# Side-chain swaps in a minibinder against a cytochrome b5 domain protein

The target was the cytochrome b5 heme-binding domain-containing protein of Mobilitalea sibirica, represented by this sequence: MSHILNETQTKEAQLQVFTPQELAYYDGTEGKPIYVAVNNVVYDLSAAPAWVGGLHNGLIAGQDLTAQFRGCHQGVMDRLLKYPQAGFLRSEDI

The starting design was a minibinder of 87 residues: GNFMSEAELRELGRRIAERLRRELDPESVEIRVERRDGRIYLYQLVVFRIGGRLIPSAAVLRSPDPERLEEKAVEILKEQYEFLRAQ

Folding the sequences together gives this model.
Amino acid sequence: MSHILNETQTKEAQLQVFTPQELAYYDGTEGKPIYVAVNNVVYDLSAAPAWVGGLHNGLIAGQDLTAQFRGCHQGVMDRLLKYPQAGFLRSEDI
Amino acid sequence: GNFMSEAELRELGRRIAERLRRELDPESVEIRVERRDGRIYLYQLVVFRIGGRLIPSAAVLRSPDPERLEEKAVEILKEQYEFLRAQ
């Protein structure tokens, strides 16, 4: 199963790299898109009913939620893969 | 700086992917390399197998120096893999 990038979803899209500050803009408020980062992959959850308004079970969009998703069942990760990947959280400059 | 052809960038990506497959045995790995804004961007897209779970992960490196990029790319993912395993 192709897991990180769907060729159809990303073939014509820019590979966007976000700082935490840039990611924070996409918090689902004021009509803004809903993005979250998990293991440095940024997912666009704008179409996710559970995330309307940028909140889901006390989790806040626009953030790196890796710690909050730690130890989750594979089904949770499979649900994330259904959504478009908007880019990646910045790692290191060398 | 460092001029690298598109073919050389693709070869760099292939070498990194081969090393990651050999050393970490991930479920999948995709390496993309592009030149953007005068820098080389390396996108490492990996699905790790850890404790019966599949963990999608990424690492993005920027470098003007392709010679250092390959070693750092492998190092970062090995460190990330070991961190996730220790959970």
């Amino acid at each position: 199963m192709s897991h990180i990038l769907n060729e159809t979803q990303t073939k014509e899209a820019q590979l966007q790299v976000f700082t935490p500050q840039e990611l924070a803009y996409y918090d689902g408020t004021e009509g803004k898109p809903i993005y979250v980062a998990v293991n440095n992959v940024v997912y666009d959850l704008s179409a996710a009913p559970a995330w309307v308004g940028g909140l889901h079970n006390g989790l806040i969009a626009g953030q790196d939620l890796t710690a909050q998703f730690r130890g989750c069942h594979q089904g949770v990760m499979d649900r994330l893969l259904k959504y478009p990947q908007a880019g990646f959280l910045r790692s290191e400059d060398i | 700086g460092n001029f690298m052809s598109e073919a050389e960038l693709r070869e760099l990506g292939r070498r990194i992917a081969e090393r990651l497959r050999r050393e970490l045995d991930p479920e999948s790995v995709e390496i993309r390399v592009e030149r953007r804004d005068g820098r080389i961007y390396l996108y490492q897209l990996v699905v790790f197998r850890i404790g019966g779970r599949l963990i999608p992960s990424a690492a993005v490196l920027r470098s003007p120096d392709p010679e250092r990029l390959e070693e750092k790319a492998v190092e970062i993912l090995k460190e990330q893999y070991e961190f996730l395993r220790a959970q």

In the starting model, the binder's third strand lay against target loops, with binder Ala58 pairing its backbone with target Asn39, and binder Val60 and Arg62 pairing with the target's C-terminal tail. Binder strands 2 and 3 covered target Phe88, while the second helix reached from target Ile94 to target Arg70.

All structures and outcomes here were computed, and no binding was measured. Each candidate added several swaps to the running best binder, initially the starting design.

## Candidate 1: S28P, E34M, Y43E, S63P

Computationally, the binder carrying S28P, E34M, Y43E and S63P bound far less favorably than the running best. Of these strand positions, only Tyr43 had made a firm contact, with target Phe88. The candidate had no reliable placement. Proline lacks the amide hydrogen used in strand pairing, so two new prolines may have disturbed the sheet.

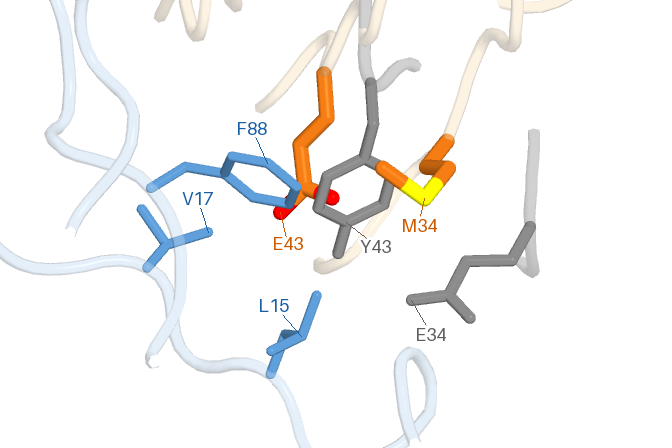
Y43E and E34M, with old side chains in gray, new ones in orange, and target Leu15, Val17 and Phe88 in blue. Here and below, any dashes link polar atoms that lie close in one sampled model; the text counts only contacts that most of the models share.

## Candidate 2: R32Q, R39H, V46T

Carrying R32Q, R39H and V46T, the binder formed a weaker predicted interaction than the running best. In the binder's first two strands, Arg32 had grazed target Leu5 and Leu15, Arg39 had grazed target Asp93, and Val46 had no lasting partner. The new binding position was uncertain, and such marginal contacts did not explain the loss.

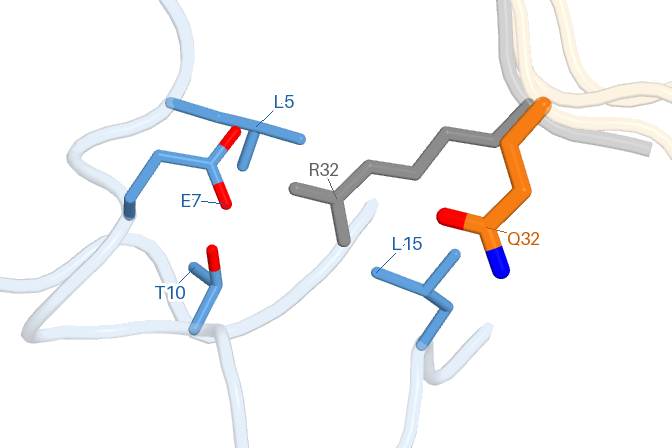
R32Q, overlaid on the earlier pose, with target Leu5, Glu7, Thr10 and Leu15.

## Candidate 3: D37G, Q80H, F83W, R85K

After D37G, Q80H, F83W and R85K, the predicted affinity was higher, and all four swaps were carried forward. In the binder's second helix, Gln80 had only brushed target Asn40, whereas His80 rested against target Asn39. Binder Trp83 stayed against target Arg70, where its broader ring may have better suited the arginine. Binder positions 37 and 85 still made no steady contact.

The binder also shifted. Its Arg53 gained a salt bridge to target Asp78 and its Val60 met target Arg90, while its Tyr43 left target Phe88 and its Pro56 lost contacts with target Asn39 and Met77. No single swap could be credited.

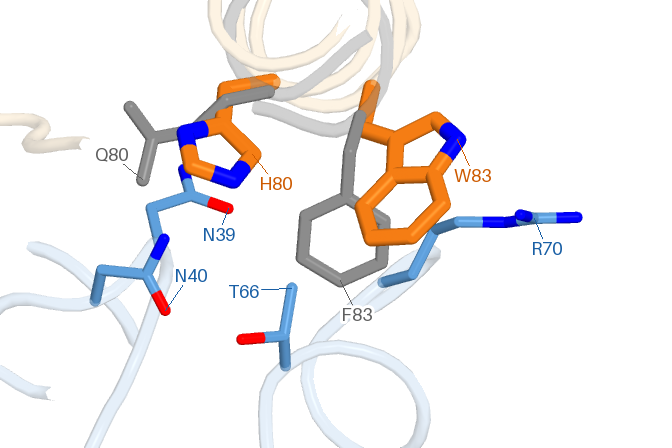
F83W and Q80H, with the old binder overlaid on the new pose, beside target Asn39, Asn40, Thr66 and Arg70.

## Candidate 4: H80Y, Q87Y

The predicted change for H80Y and Q87Y was a large decrease in binding. Binder His80 had lain against target Asn39, while the binder's terminal Gln87 had skimmed target Cys72, His73, Gln74 and Met77. No dependable complex emerged. Tyrosine may have fitted poorly where histidine sat, although the two swaps could not be separated.

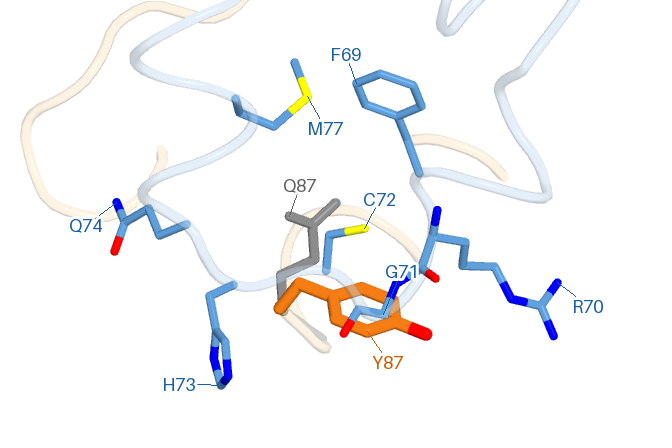
Q87Y, overlaid on the earlier pose, with target Phe69 through Gln74 and Met77.

## Candidate 5: Y43F, L45W, L54R, K72L

Y43F, L45W, L54R and K72L appeared highly detrimental to modelled binding. Binder Tyr43 and Leu45 had covered target Val17 and Phe88, respectively, and binder Leu54 had lightly touched target Leu81. Binder Lys72 had formed a salt bridge with target Glu92, which leucine cannot make. That loss, or crowding by tryptophan, might explain why the candidate found no settled position.

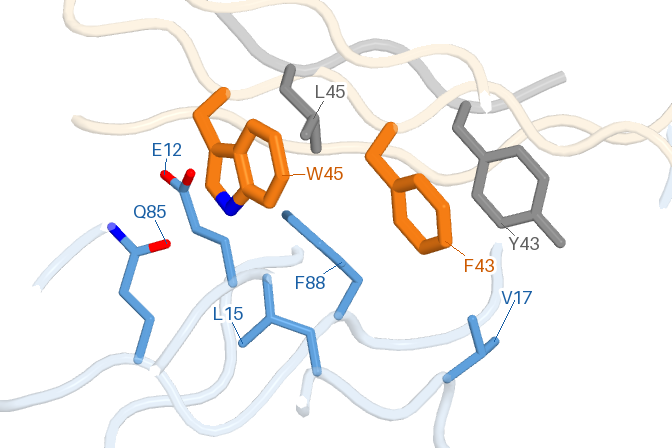
L45W and Y43F with target Glu12, Leu15, Val17, Gln85 and Phe88.

## Candidate 6: R53Y, P64L, L69I

In the model, the binder carrying R53Y, P64L and L69I bound much less favorably than the running best. Binder Tyr53, on strand 3, still lay against target Asp78, but its neutral ring could not keep arginine's salt bridge. Binder positions 64 and 69 touched target Ile94 as before, making the lost charge pair the likeliest cause.

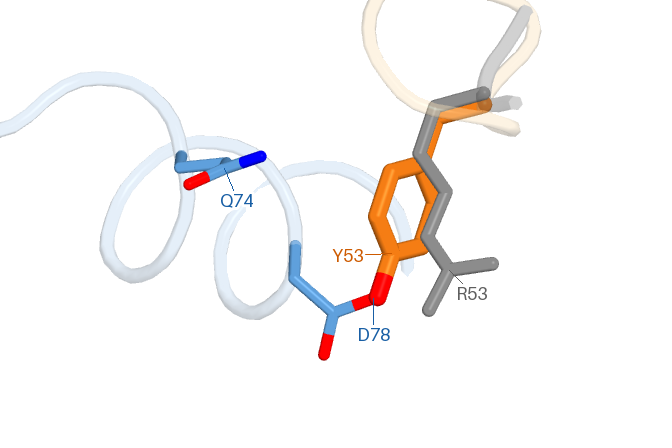
R53Y with target Gln74 and Asp78.

## Candidate 7: P56R, R62F, L69K

With P56R, R62F and L69K, the computed interaction was far weaker than that of the running best. Binder Pro56 had nestled against target Val41 and Leu81, and binder Leu69 against target Ile94, so two hydrophobic contact positions became charged. R62F also removed the salt-bridge partner of target Asp93. Any of these mismatches could have left the binder without a clear placement.

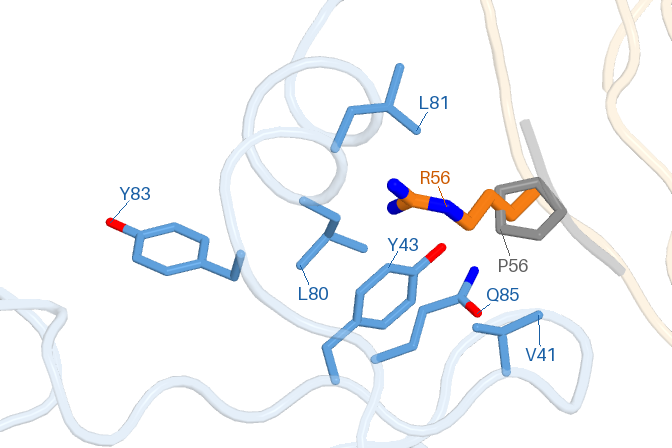
P56R with target Val41, Tyr43, Leu80, Leu81, Tyr83 and Gln85.

## Candidate 8: L45I, A58P, L61V, L69A

After L45I, A58P, L61V and L69A, the expected affinity was much lower. Binder Ala58 had hydrogen-bonded through its backbone to target Asn39 and Asn40, an arrangement that proline would probably disrupt. The other swaps reshaped or shortened leucines that had touched target Phe88 or the target's tail. The new complex was too uncertain to interpret.

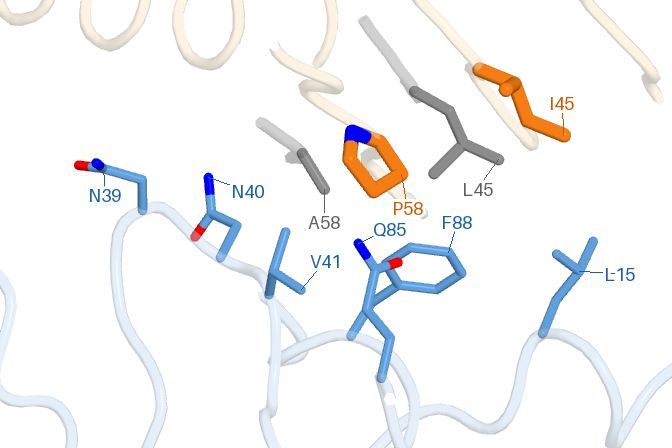
A58P and L45I with target Leu15, Asn39, Asn40, Val41, Gln85 and Phe88.

## Candidate 9: E30Y, H80R

E30Y and H80R brought a large decrease in predicted binding. Binder Glu30, on strand 1, had no stable target contact, so suspicion fell on H80R. A long, charged arginine may have been a poor substitute for the compact ring against target Asn39, though no trustworthy pose was available to check this.

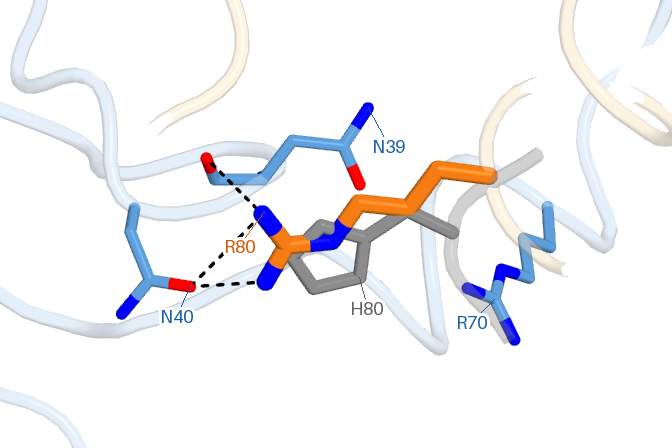
H80R with target Asn39, Asn40 and Arg70.

## Candidate 10: A59S, L61P, R68W, H80S

A59S, L61P, R68W and H80S appeared very harmful to computed binding. Binder Ala59, Leu61 and Arg68 had made only glancing contacts, but L61P put proline into the strand that paired with the target, and H80S removed the ring beside target Asn39. Either might account for the absence of a well-defined complex.

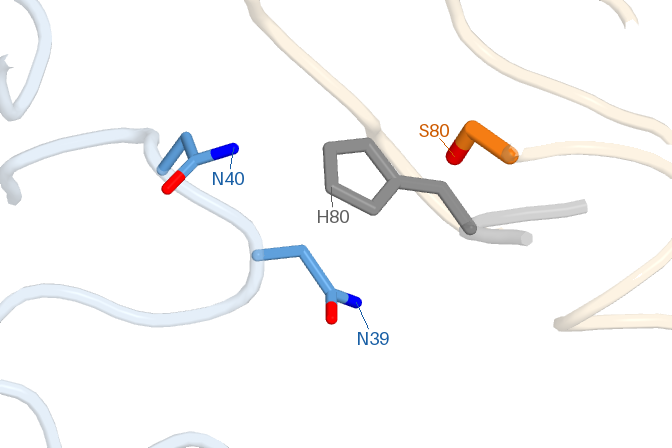
H80S with target Asn39 and Asn40.

## Candidate 11: E30N, Q87F

The binder carrying E30N and Q87F was predicted to bind less favorably than the running best. Binder Asn30 made no steady contact, and binder Phe87 only skimmed target Phe69, Arg70, Gln74 and Met77. Elsewhere, binder Lys72 gained packing against target Glu92, while binder Arg53 lost packing against target Asp78. The new ring apparently added little.

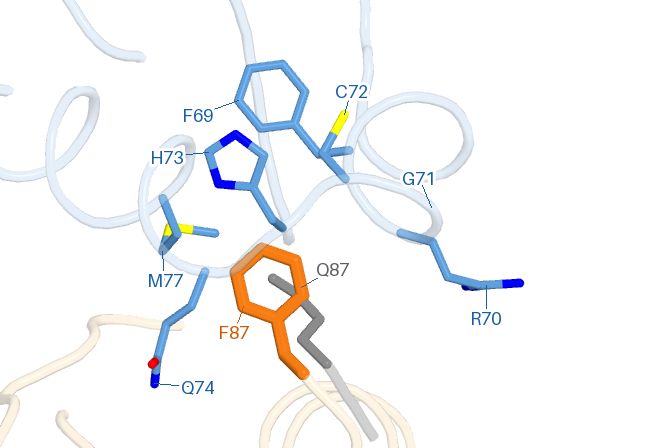
Q87F with target Phe69 through Gln74 and Met77.

## Candidate 12: I55F, A58V

Carrying I55F and A58V, the binder formed a far weaker modelled interaction than the running best. On strand 3, binder Ile55 had brushed target Met77 and Leu81, and binder Ala58 had sat against target Asn40 and Phe88. The candidate could not be placed reliably. Branched valine may have obstructed the close approach needed for backbone pairing, though phenylalanine also added bulk.

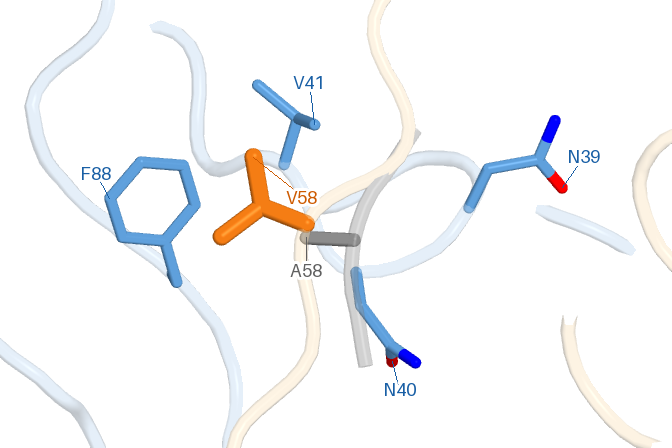
A58V, overlaid on the earlier pose, with target Asn39, Asn40, Val41 and Phe88.

## Candidate 13: E30D, S63E, P64R

After E30D, S63E and P64R, the computed affinity was far lower. Binder Ser63 had hydrogen-bonded to the backbone of target Ile94, which binder Pro64 had just reached; binder Glu30 had no regular partner. No convincing arrangement remained. Glutamate lacks serine's hydroxyl and may also have been repelled by the target's acidic tail.

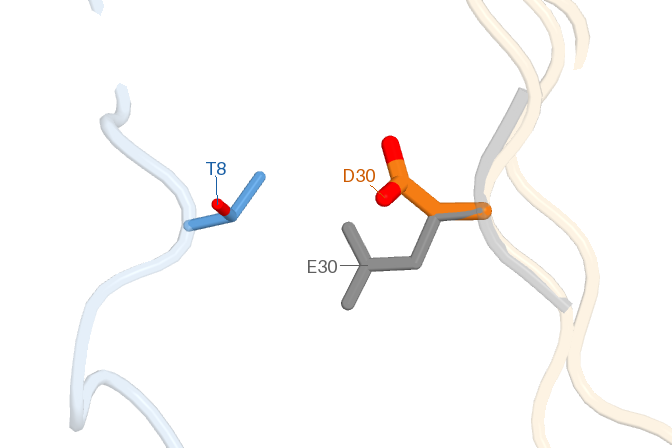
E30D, overlaid on the earlier pose, with target Thr8.

## Candidate 14: Y43E, V60I, Q87W

The predicted change for Y43E, V60I and Q87W was an increase in binding, and this candidate became the running best. Binder Ile60 kept valine's contacts, including backbone pairing with target Ser91, and with one more carbon also reached target Phe88. Binder Trp87 settled against target Gln74 and Met77, with a backbone hydrogen bond to the former, where glutamine and phenylalanine had made only faint contact.

Either gain may have helped. Binder Glu43 gave up tyrosine's contact with target Val17, so Y43E, also present in candidate 1, was at least tolerable in this setting.

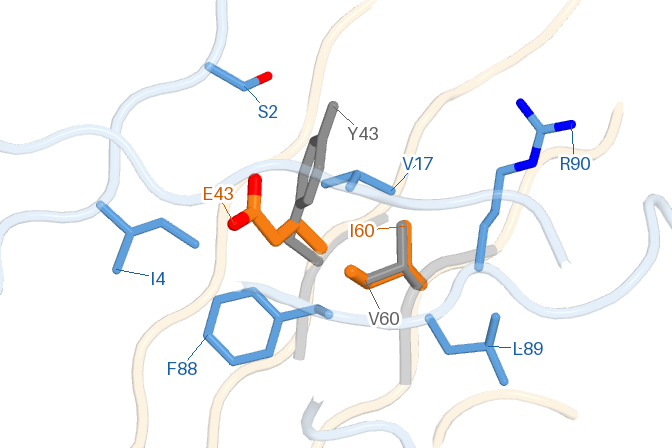
V60I and Y43E with target Ser2, Ile4, Val17, Phe88, Leu89 and Arg90.

## Candidate 15: I50A, E67A

I50A and E67A appeared beneficial to predicted binding, and both were kept. Neither position, on strand 2 and helix 2 respectively, had a steady target contact before or after. The binder nevertheless shifted: its His80 and Trp83 each gained a hydrogen bond with target Asn39, and His80 also met target Asn40. The effect was presumably indirect, and the contacts did not reveal why the binder moved.

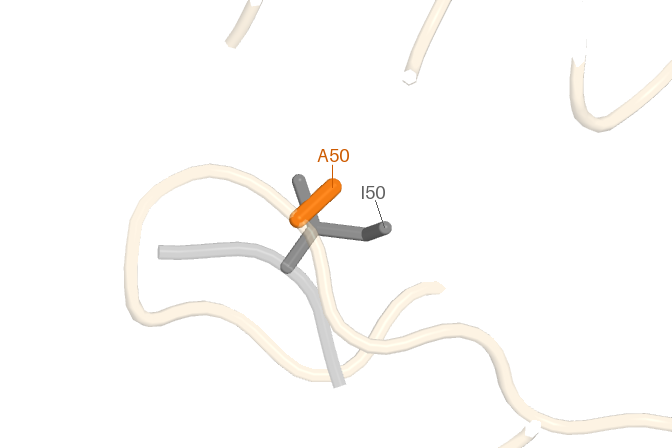
I50A, with no target residue close enough to be drawn.

## Candidate 16: H80N, W83L, W87Q

Computationally, the binder carrying H80N, W83L and W87Q bound far less favorably than the running best. Binder His80 had covered target Asn39 and Asn40, binder Trp83 had spanned target Val38, Asn39, Thr66, Phe69 and Arg70, and binder Trp87 had lain on target Gln74 and Met77. Without these rings the model found no secure placement, suggesting that they mattered at least collectively.

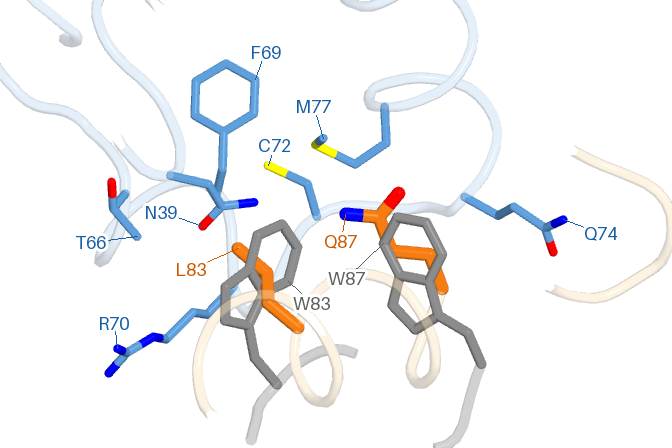
W83L and W87Q with target Asn39, Thr66, Phe69, Arg70, Cys72, Gln74 and Met77.

## The resulting design

Candidate 15 was the overall best, with far better predicted binding than the start: GNFMSEAELRELGRRIAERLRRELDPESVEIRVERRGGRIYLEQLVVFRAGGRLIPSAAILRSPDPARLEEKAVEILKEHYEWLKAW

It retained D37G, Y43E, I50A, V60I, E67A, Q80H, F83W, R85K and Q87W.

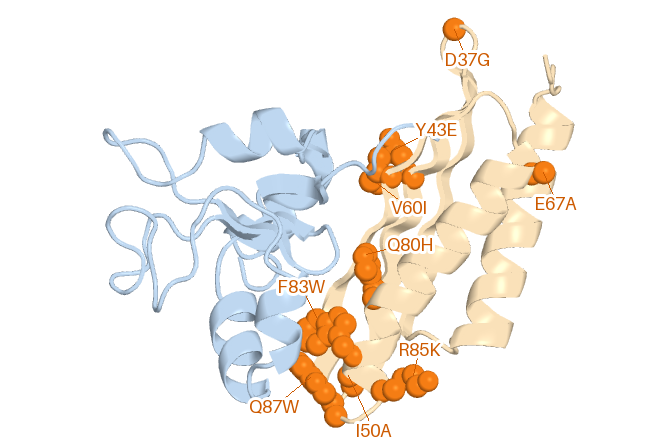
The final complex, with the target in pale blue, the binder in pale orange, and side chains differing from the start as orange spheres.

## What the target asked of a binder

Because swaps always came in groups, preferences at single positions remained inferences. The predictions favored a binder strand pairing with target Asn39 and Ser91, with small Ala58 and aliphatic Ile60 joining Leu45 of the neighbouring strand around target Phe88. Nonpolar binder Ile55 and Pro56 covered target Met77 and Leu81. Binder Arg53 and Arg62 supplied positive charge for target Asp78 and Asp93, while binder Ser63, Arg68 and Lys72 gathered around target Ile94.

They also favored three rings near the binder's C-terminus: His80 against target Asn39 and Asn40, Trp83 between that loop and the helix bearing target Arg70, and Trp87 over target Gln74 and Met77. The predictions disfavored combinations that added proline to the strands, enlarged binder Ala58, replaced binder His80, removed salt bridges, put charge at binder positions 56 and 69, or placed glutamate at binder position 63 beside the target's acidic tail.